# Shaping an antibody Fv against an IDEAL domain-containing protein

The target is an IDEAL domain-containing protein.

Target sequence: MNSKHGLSQGRLNAAKDYTRIFLENISRIELMYQLSLNKKVDGKEAENFIARHIKEIERDWERFKTYIEQRDDMRELD

Starting Fv, with its heavy chain (HC) and light chain (LC) each numbered sequentially: VH: EVQLVQSGAEVKKPGSSVKVSCKASGGSILVYTISWVRQAPGQGLEWMGGISPYYDTANYAQKFQGRVTITADESTSTAYMELSSLRSEDTAVYYCARGQGPSVLILSWGQGTLVTVSS VL: NFMLTQPHSVSESPGKTVTISCTRSSGSTGLLFLYWYQQRPGSAPTTVIYRGRDRPSGVPDRFSGSIDSSSNSASLTISGLKTEDEADYYCQSYNENGTIAVFGGGTKLTVL

In silico complex, binder last:
């Protein structure tokens, strides 16, 4: 069903997948932070892990916005 | 970089059990998931199950329900897969694999452990 | 429960492009949770694509992934084929709640 806001069930399903990905990534950052505070992981390992997950969140956020902004670069998900 | 090192090859008789270890070097396993995947000779990859060690939760493929147990020991950064009631069809290379969360991504693989089941 | 169907084999010449398909039998979600693994003979698998189209660090950009929601499928495309690309390729995804992993049957790529 095509609507005036340009959303489709395919775009909405993909957007919901990204909310799961965001939550999982933030939860892993929190876990790594706690492990680092308790000295169960090396500090450099923790820094690298957190930096990677922040970059993944940034990339996933840009893709998530394409469904809200009705951009055409995600048409393959329709 | 975390490396996954598995225990050595084993030869087993039908009806017995095998326990394969997977040690993560250079870091804790608590933040990751550990999956077990096997490959029979000339066959494809087959997921057996996985564990999220921090939450102490394991999930198993229905095919292996009741025969497989997956555990982890945080103090040694080691995961284990035990397969019981072995049959000749269980002859395979068993891989452990590390992911970034309970179910999201397999990032690295162990070297594999050959288990041969023969009478 | 669902299955992932891949072609049994594909072949192509060095320098050319090959596409390997992966079709999910049921369910219309989770194509962003689709992964591609390369396994060379005698070796453990390695990840070449995650989340349908992302490359891990160190994977050449001639490897690309795509998703087609209308056909419930994903594809791995390898351009500029090299003889070292000769391997088995597996797709893998998860059930809707992410607790069960499923592998495709694998595709043998021959580079002639």
């Amino acid at each position: 069903m095509n609507s005036k806001h340009g959303l489709s069930q395919g775009r909405l399903n993909a957007a919901k997948d990204y909310t799961r990905i965001f939550l999982e990534n933030i939860s892993r950052i929190e876990l790594m932070y706690q492990l680092s505070l308790n000295k169960k992981v090396d500090g450099k390992e923790a820094e690298n892990f957190i930096a990677r997950h922040i970059k993944e969140i940034e990339r996933d956020w840009e893709r998530f916005k394409t469904y809200i902004e009705q951009r055409d670069d995600m048409r393959e998900l329709d | 970089e975390v490396q996954l090192v598995q225990s050595g090859a084993e030869v087993k008789k039908p009806g017995s059990s095998v326990k394969v270890s997977c040690k993560a070097s250079g870091g804790s396993i608590l933040v990751y998931t550990i999956s077990w995947v096997r490959q029979a000779p000339g066959q494809g990859l087959e997921w057996m199950g996985g564990i999220s060690p921090y939450y102490d939760t394991a999930n198993y493929a229905q095919k292996f329900q009741g025969r497989v147990t997956i555990t982890a020991d945080e103090s040694t950064s080691t995961a284990y897969m035990e397969l019981s009631s072995l049959r000749s069809e269980d002859t395979a290379v068993y891989y452990c694999a590390r992911g970034q969360g309970p179910s999201v991504l397999i990032l690295s693989w162990g070297q594999g452990t050959l288990v041969t089941v023969s009478s | 429960n669902f299955m992932l169907t891949q072609p049994h084999s594909v072949s192509e010449s060095p320098g050319k492009t090959v596409t390997i398909s992966c079709t999910r039998s049921s369910g219309s979600t989770g194509l962003l949770f689709l992964y591609w693994y390369q396994q060379r003979p005698g070796s453990a698998p390695t990840t070449v694509i995650y989340r349908g189209r992302d490359r891990p660090s160190g994977v050449p950009d001639r490897f690309s992934g795509s998703i087609d929601s209308s056909s419930n499928s994903a594809s791995l495309t390898i351009s500029g084929l090299k003889t070292e690309d000769e391997a088995d390729y597996y797709c893998q995804s998860y059930n809707e709640n992410g607790t069960i992993a499923v592998f495709g049957g694998g595709t043998k790529l021959t580079v002639l």

All structures and outcomes here are computed predictions, and none has been tested in the laboratory.

## The first two CDR loops of each chain

Q: LC Ser28 grazes target Asn13, and the backbone of LC Glu96 hydrogen-bonds to target Arg20. What do the replacements LC S28Q and LC E96D do?

A: The mutant draws level in the prediction, so the starting design remains the current lead. Both contacts persist, and a backbone bond plausibly cares little about side-chain length.

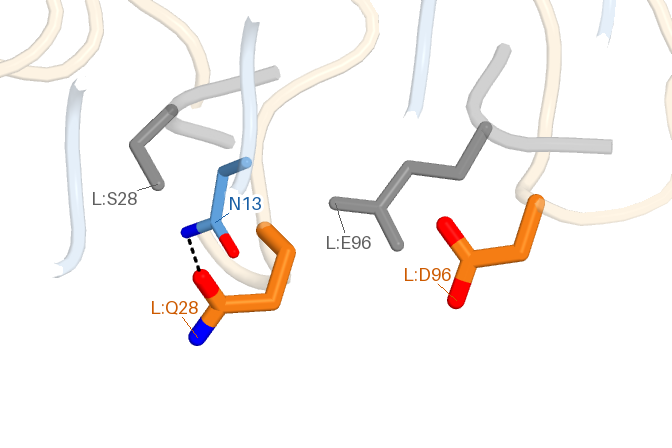
LC S28Q and LC E96D with target Asn13, showing old side chains in gray, new ones in orange and target residues in blue. Here and below, any dashes link polar atoms that lie close in one sampled model; only those that persist from model to model count as bonds in the text.

Q: HC Tyr32 rests against target Phe49, and HC Tyr54 against target Leu31. How do HC Y32E and HC Y54N fare?

A: Predicted binding is about the same, and the current lead stays. HC Glu32 finds no lasting partner, while HC Asn54 still meets target Leu31. Neither ring seems essential in this setting.

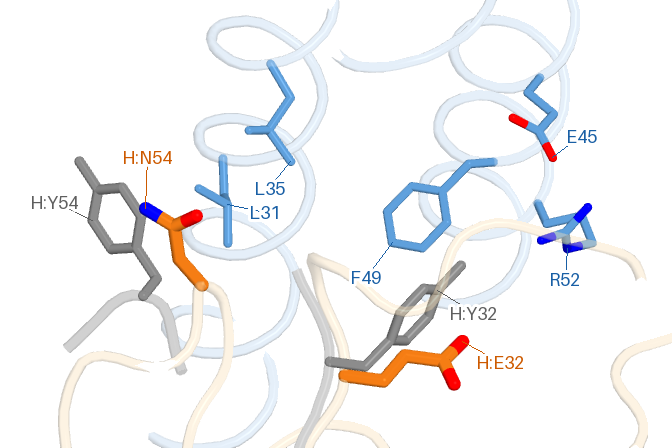
HC Y32E and HC Y54N with target Leu31 and Phe49.

Q: HC Ser28 brushes target Leu35, Val41 and Glu45, while LC Asp54 forms salt bridges with target Arg59 and Arg63. What follows from HC S28W with LC D54Q?

A: This mutant comes out behind in the prediction, and its placement is too uncertain to read contacts. Tryptophan may crowd the site, or neutral glutamine may suit the arginines less well.

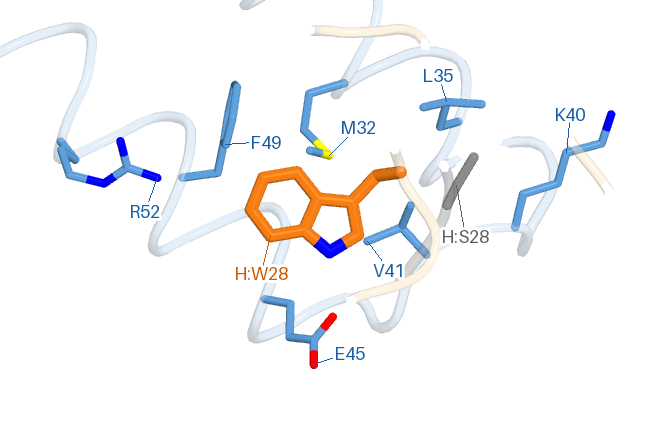
HC S28W with target Leu35, Val41 and Glu45.

## CDR-H3, CDR-H1 and the light-chain contacts

Q: HC Ser103 lightly contacts target Glu24, and HC Val104 has no regular partner. What happens with HC S103N and HC V104Y?

A: The prediction is essentially unchanged, and neither replacement is kept. HC Asn103 hydrogen-bonds to target Glu24, while HC Tyr104 stays unengaged. The new bond may only repay the cost of displacing water.

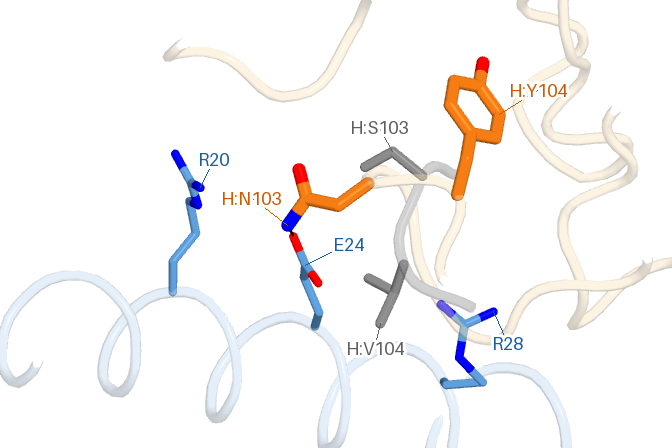
HC S103N and HC V104Y with target Arg20, Glu24 and Arg28.

Q: In CDR-H1, HC Leu30 lies against target Leu35, and HC Tyr32 against target Phe49. What is the effect of HC L30T with HC Y32I?

A: The mutant is predicted to bind more weakly. Its contacts cannot be reliably assigned. Since an earlier mutant tolerates losing this tyrosine, the cause may be the smaller, more polar threonine or the branched shape of isoleucine.

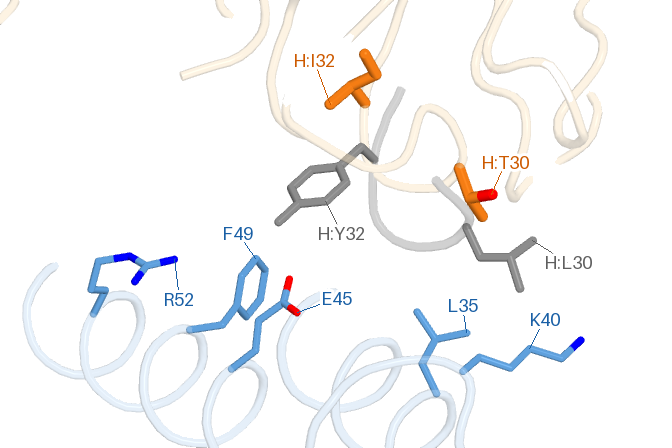
HC L30T and HC Y32I with target Leu35 and Phe49.

Q: HC Gln100 contacts target Arg28 and hydrogen-bonds to target His53. LC Arg53 touches target Met74 and sits near another positive charge, target Arg63. Where do HC Q100E and LC R53I leave the design?

A: It comes out ahead in the prediction and becomes the current lead. HC Glu100 keeps its partners and adds a salt bridge to target Arg52, contact with target Phe49 and a backbone bond to target Arg28. LC Ile53 settles against target Arg63 and Leu77. Gaining an attraction and removing a repulsion could both help, though their shares cannot be separated.

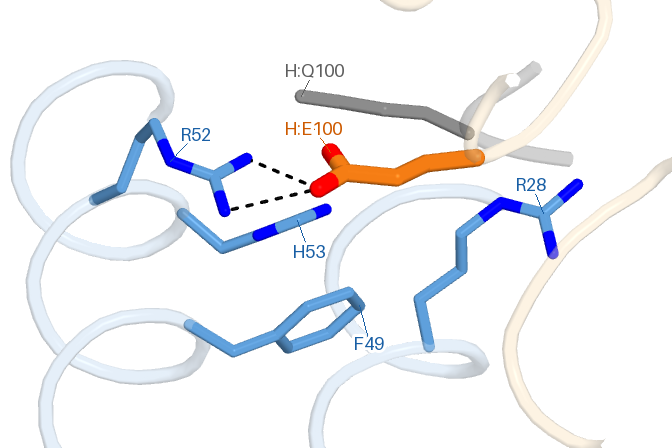
HC Q100E with target Arg28, Phe49, Arg52 and His53.

Q: HC Val31 nestles among target Leu31, Met32 and Phe49, and HC Pro102 touches target Glu24. What comes of HC V31G with HC P102Y?

A: The mutant is predicted to bind more tightly, and both replacements carry forward. The backbone of HC Gly31 bonds to target Arg28 as that of HC Glu100 lets go, and HC Tyr102 lies against target Glu24. Target Glu45 gains a salt bridge with HC Arg98 and a bond from the HC Ser28 backbone, while HC Tyr32 reaches target Met32. Removing a branched side chain and a rigid proline may let the loops reseat.

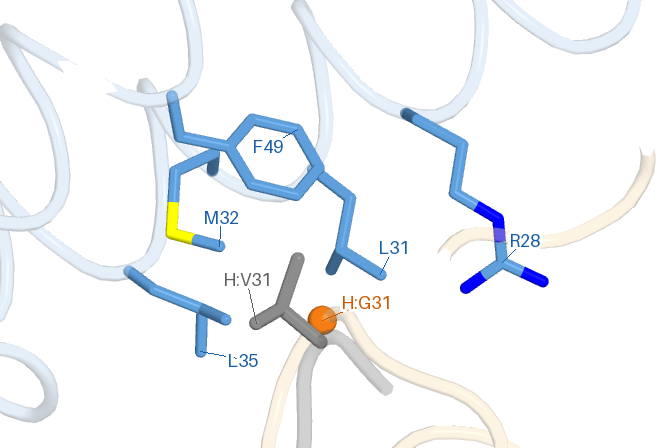
HC V31G with target Arg28, Leu31, Met32 and Phe49.

## CDR-L1 and CDR-H3

Q: LC Phe33 covers target Asp17, Arg20 and Ile21, whereas HC Ile106 makes no lasting contact with the target. How do HC I106S and LC F33H compare with the current lead?

A: They fall behind in the prediction. LC His33 retains only target Ile21, and HC Ser106 remains unengaged. The smaller, more polar ring probably covers this patch less well, although serine could also unsettle CDR-H3.

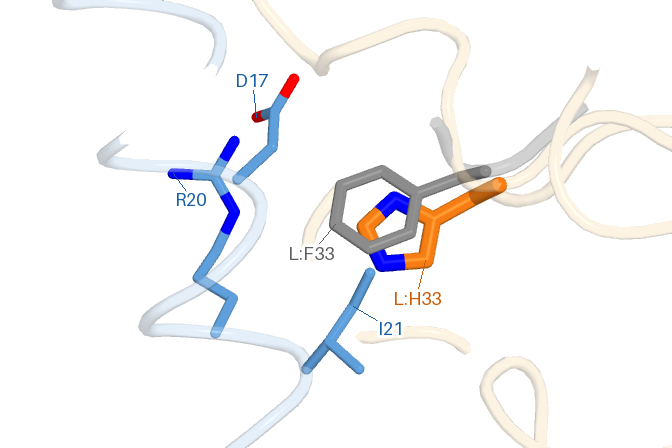
LC F33H with target Asp17, Arg20 and Ile21.

Q: HC Glu100 engages target Phe49, Arg52 and His53, and LC Phe33 still covers target Asp17, Arg20 and Ile21. What if both become positive, through HC E100K and LC F33R?

A: This mutant is predicted to bind far more weakly. HC Lys100 loses its hold on the target, and CDR-H1 loses its bonds to target Glu45. LC Arg33 touches target Ile21 and pairs with target Glu24, but lies close to target Arg20. Repulsion from target arginines may count against both replacements.

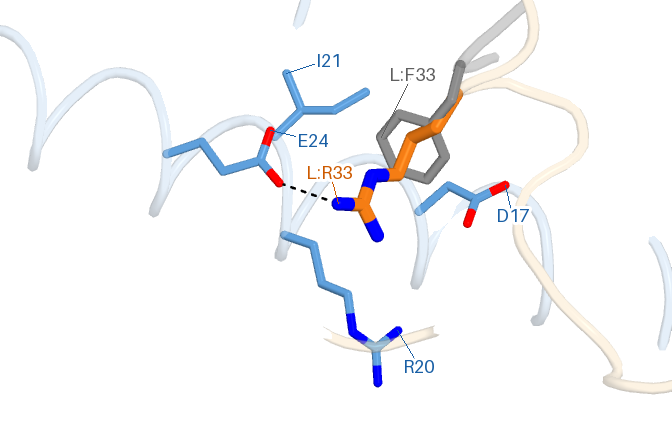
LC F33R with target Arg20, Ile21 and Glu24.

Q: Starting from those same contacts, what do the conservative replacements HC E100D and LC F33Y do?

A: The prediction puts the mutant behind the current lead. HC Asp100 keeps target Phe49 and His53 but lacks the salt bridge to target Arg52, and LC Tyr33 holds only target Ile21. The shorter acid, the added hydroxyl or both may disturb the fit.

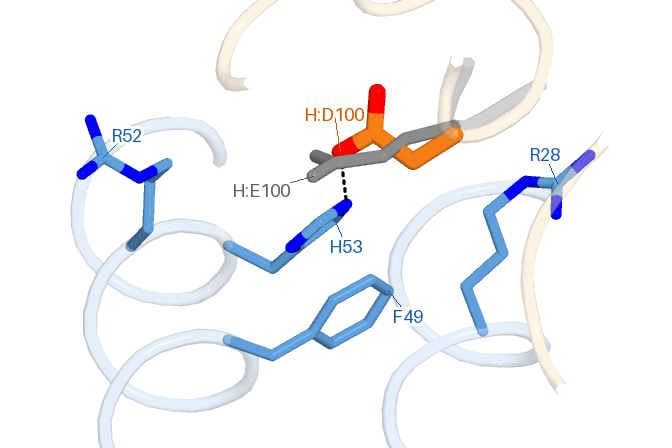
HC E100D with target Phe49, Arg52 and His53.

## The heavy-chain loops around target Arg28

Q: In CDR-H2, HC Ser52 just reaches target Arg28, and HC Asp56 has no consistent partner. What results from HC S52M with HC D56G?

A: The mutant comes out ahead in the prediction and takes over as the current lead. HC Met52 lies against target Arg28, which also gains a hydrogen bond from HC Thr33. Methionine plausibly suits the arginine's long carbon stem, while HC Gly56, still unengaged, might ease the loop's shape.

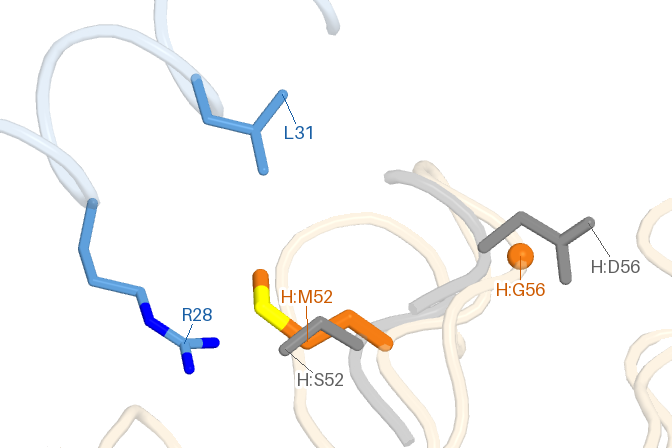
HC S52M and HC D56G with target Arg28 and Leu31.

Q: The HC Gly31 backbone bonds to target Arg28, and HC Tyr102 leans on target Glu24. What happens when HC G31V and HC Y102P restore the starting residues?

A: The design is predicted to bind much more weakly. HC Val31 keeps the backbone bond and touches target Leu31, Met32, Leu35 and Phe49, while HC Pro102 only skims target Glu24 and Arg28. HC Tyr32 and HC Arg98 both lose target Glu45, suggesting that loop seating matters more than the added hydrophobic contact.

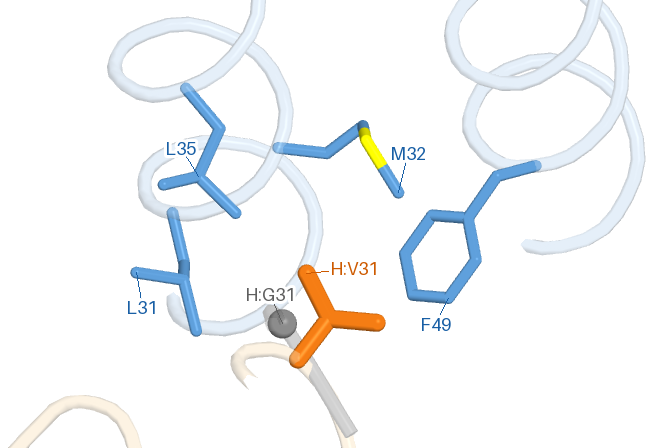
HC G31V with target Leu31, Met32, Leu35 and Phe49.

Q: HC Gly31 bonds to target Arg28, and HC Glu100 meets target Phe49, Arg52 and His53. How does a mutant with HC G31Q and HC E100T fare?

A: It lands far behind in the prediction. HC Gln31 touches target Met32 and bonds to target Glu45, contacts that HC Tyr32 loses. HC Thr100 offers only a backbone bond to target Arg28. The missing salt bridge and a rearranged CDR-H1 are both plausible causes.

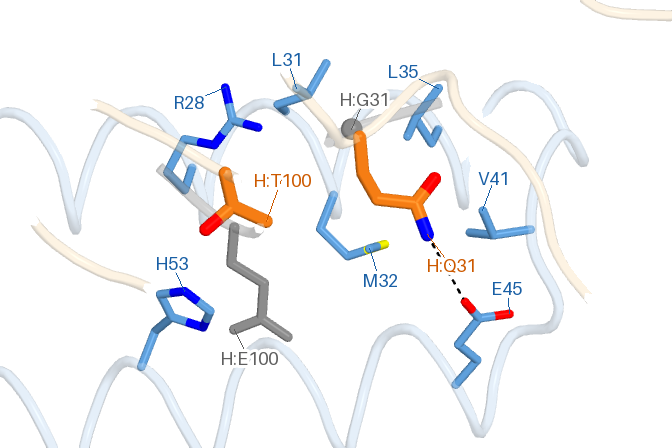
HC G31Q and HC E100T with target Arg28, Met32, Glu45 and His53.

## CDR-H3 and the light-chain framework

Q: HC Arg98 forms a salt bridge with target Glu45, and framework residue LC Tyr50 hydrogen-bonds to target Glu56 and Arg59. What do HC R98K and LC Y50F change?

A: The mutant is predicted to bind far more weakly. HC Lys98 loses the bridge despite keeping the charge, and LC Phe50 merely grazes target Arg59. Arginine's reach, tyrosine's hydroxyl or both appear important.

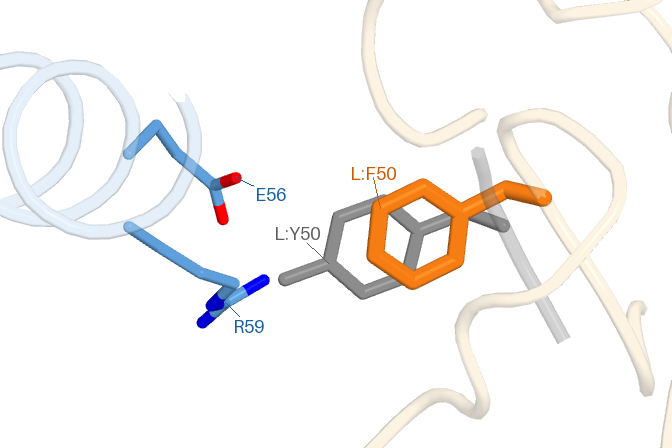
LC Y50F with target Glu56 and Arg59.

Q: HC Glu100 holds target Phe49, Arg52 and His53, while HC Tyr102 contacts target Glu24. What follows from reverting both, with HC E100Q and HC Y102P?

A: The prediction places this mutant far behind. HC Gln100 keeps only target Phe49, and HC Pro102 still touches target Glu24. HC Gly31 and HC Thr33 lose their bonds to target Arg28, so the effects of lost charge or a stiffer loop may spread to CDR-H1.

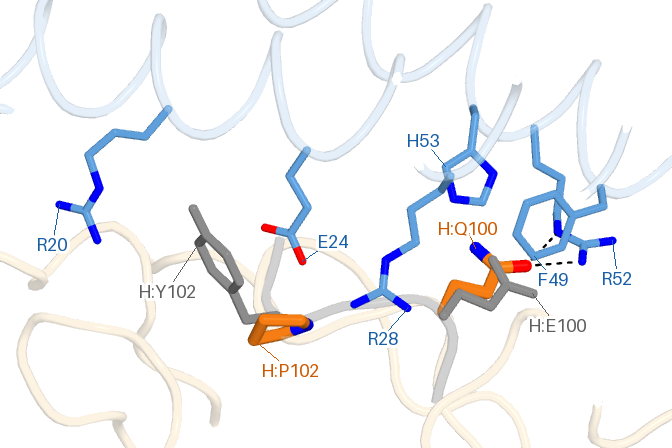
HC E100Q and HC Y102P with target Glu24, Arg28, Phe49, Arg52 and His53.

Q: From the same contacts at those positions, what is the effect of HC E100D with HC Y102N?

A: The mutant is predicted to bind more weakly. Here HC Asp100 does reach target Arg52 but lacks the bond to target His53, and HC Asn102 hydrogen-bonds to target Glu24. HC Met52 loses target Arg28, and HC Ser103 loses target Ile21 and Asn25. The shorter side chains may reach their partners at the expense of neighbouring contacts.

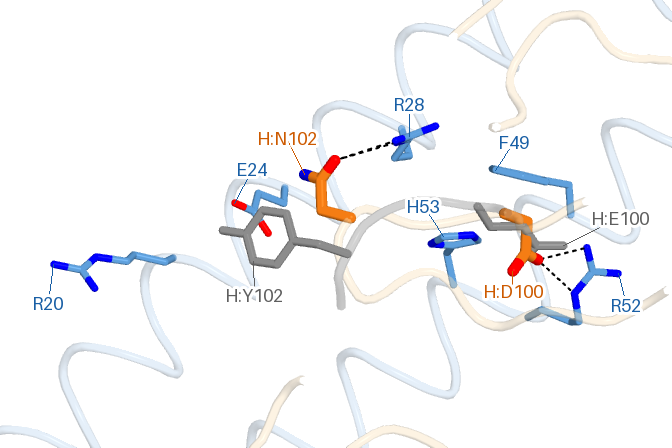
HC E100D and HC Y102N with target Glu24, Phe49, Arg52 and His53.

## The whole interface

The best design carries HC V31G, S52M, D56G, Q100E and P102Y, plus LC R53I. It comes out far ahead of the start in the prediction, with moderate confidence in its modelled interface.

Final sequence: VH: EVQLVQSGAEVKKPGSSVKVSCKASGGSILGYTISWVRQAPGQGLEWMGGIMPYYGTANYAQKFQGRVTITADESTSTAYMELSSLRSEDTAVYYCARGEGYSVLILSWGQGTLVTVSS VL: NFMLTQPHSVSESPGKTVTISCTRSSGSTGLLFLYWYQQRPGSAPTTVIYRGIDRPSGVPDRFSGSIDSSSNSASLTISGLKTEDEADYYCQSYNENGTIAVFGGGTKLTVL

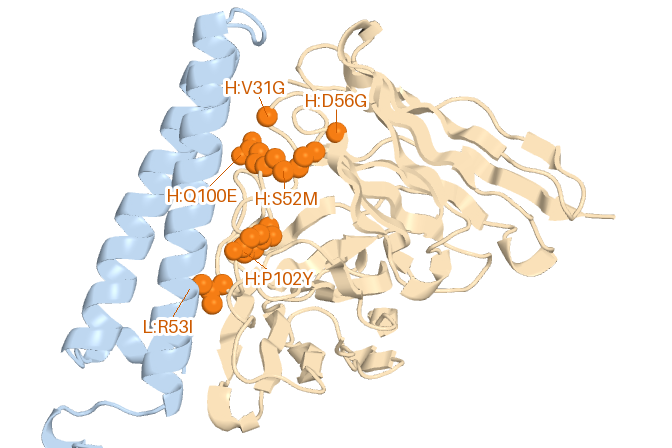
The final complex, with the target in pale blue, the binder in pale orange and side chains that differ from the start as orange spheres.

The predictions favor a binder that matches the charges along the target's helices: HC Glu100 for target Arg52 and His53, and HC Arg98 for target Glu45. On the light chain, Tyr50, Arg51 and Asp54 supply a hydroxyl, a base and an acid for the patch formed by target Glu56, Arg59, Asp60 and Arg63, alongside an uncharged residue at LC position 53.

For shape, they favor glycine at HC position 31 together with tyrosine at HC 102, and methionine at HC 52, beside target Arg28, together with glycine at HC 56. HC Leu30 provides hydrophobic cover for target Leu35, as LC Phe33 does for target Ile21.

They disfavor positive charges beside target arginines, added bulk at HC 28 or 31, and proline at HC 102. Even conservative replacements at HC 98, HC 100, LC 33 and LC 50 appear in mutants predicted to bind more weakly. Because every mutant changes two residues, each single-position preference remains an inference.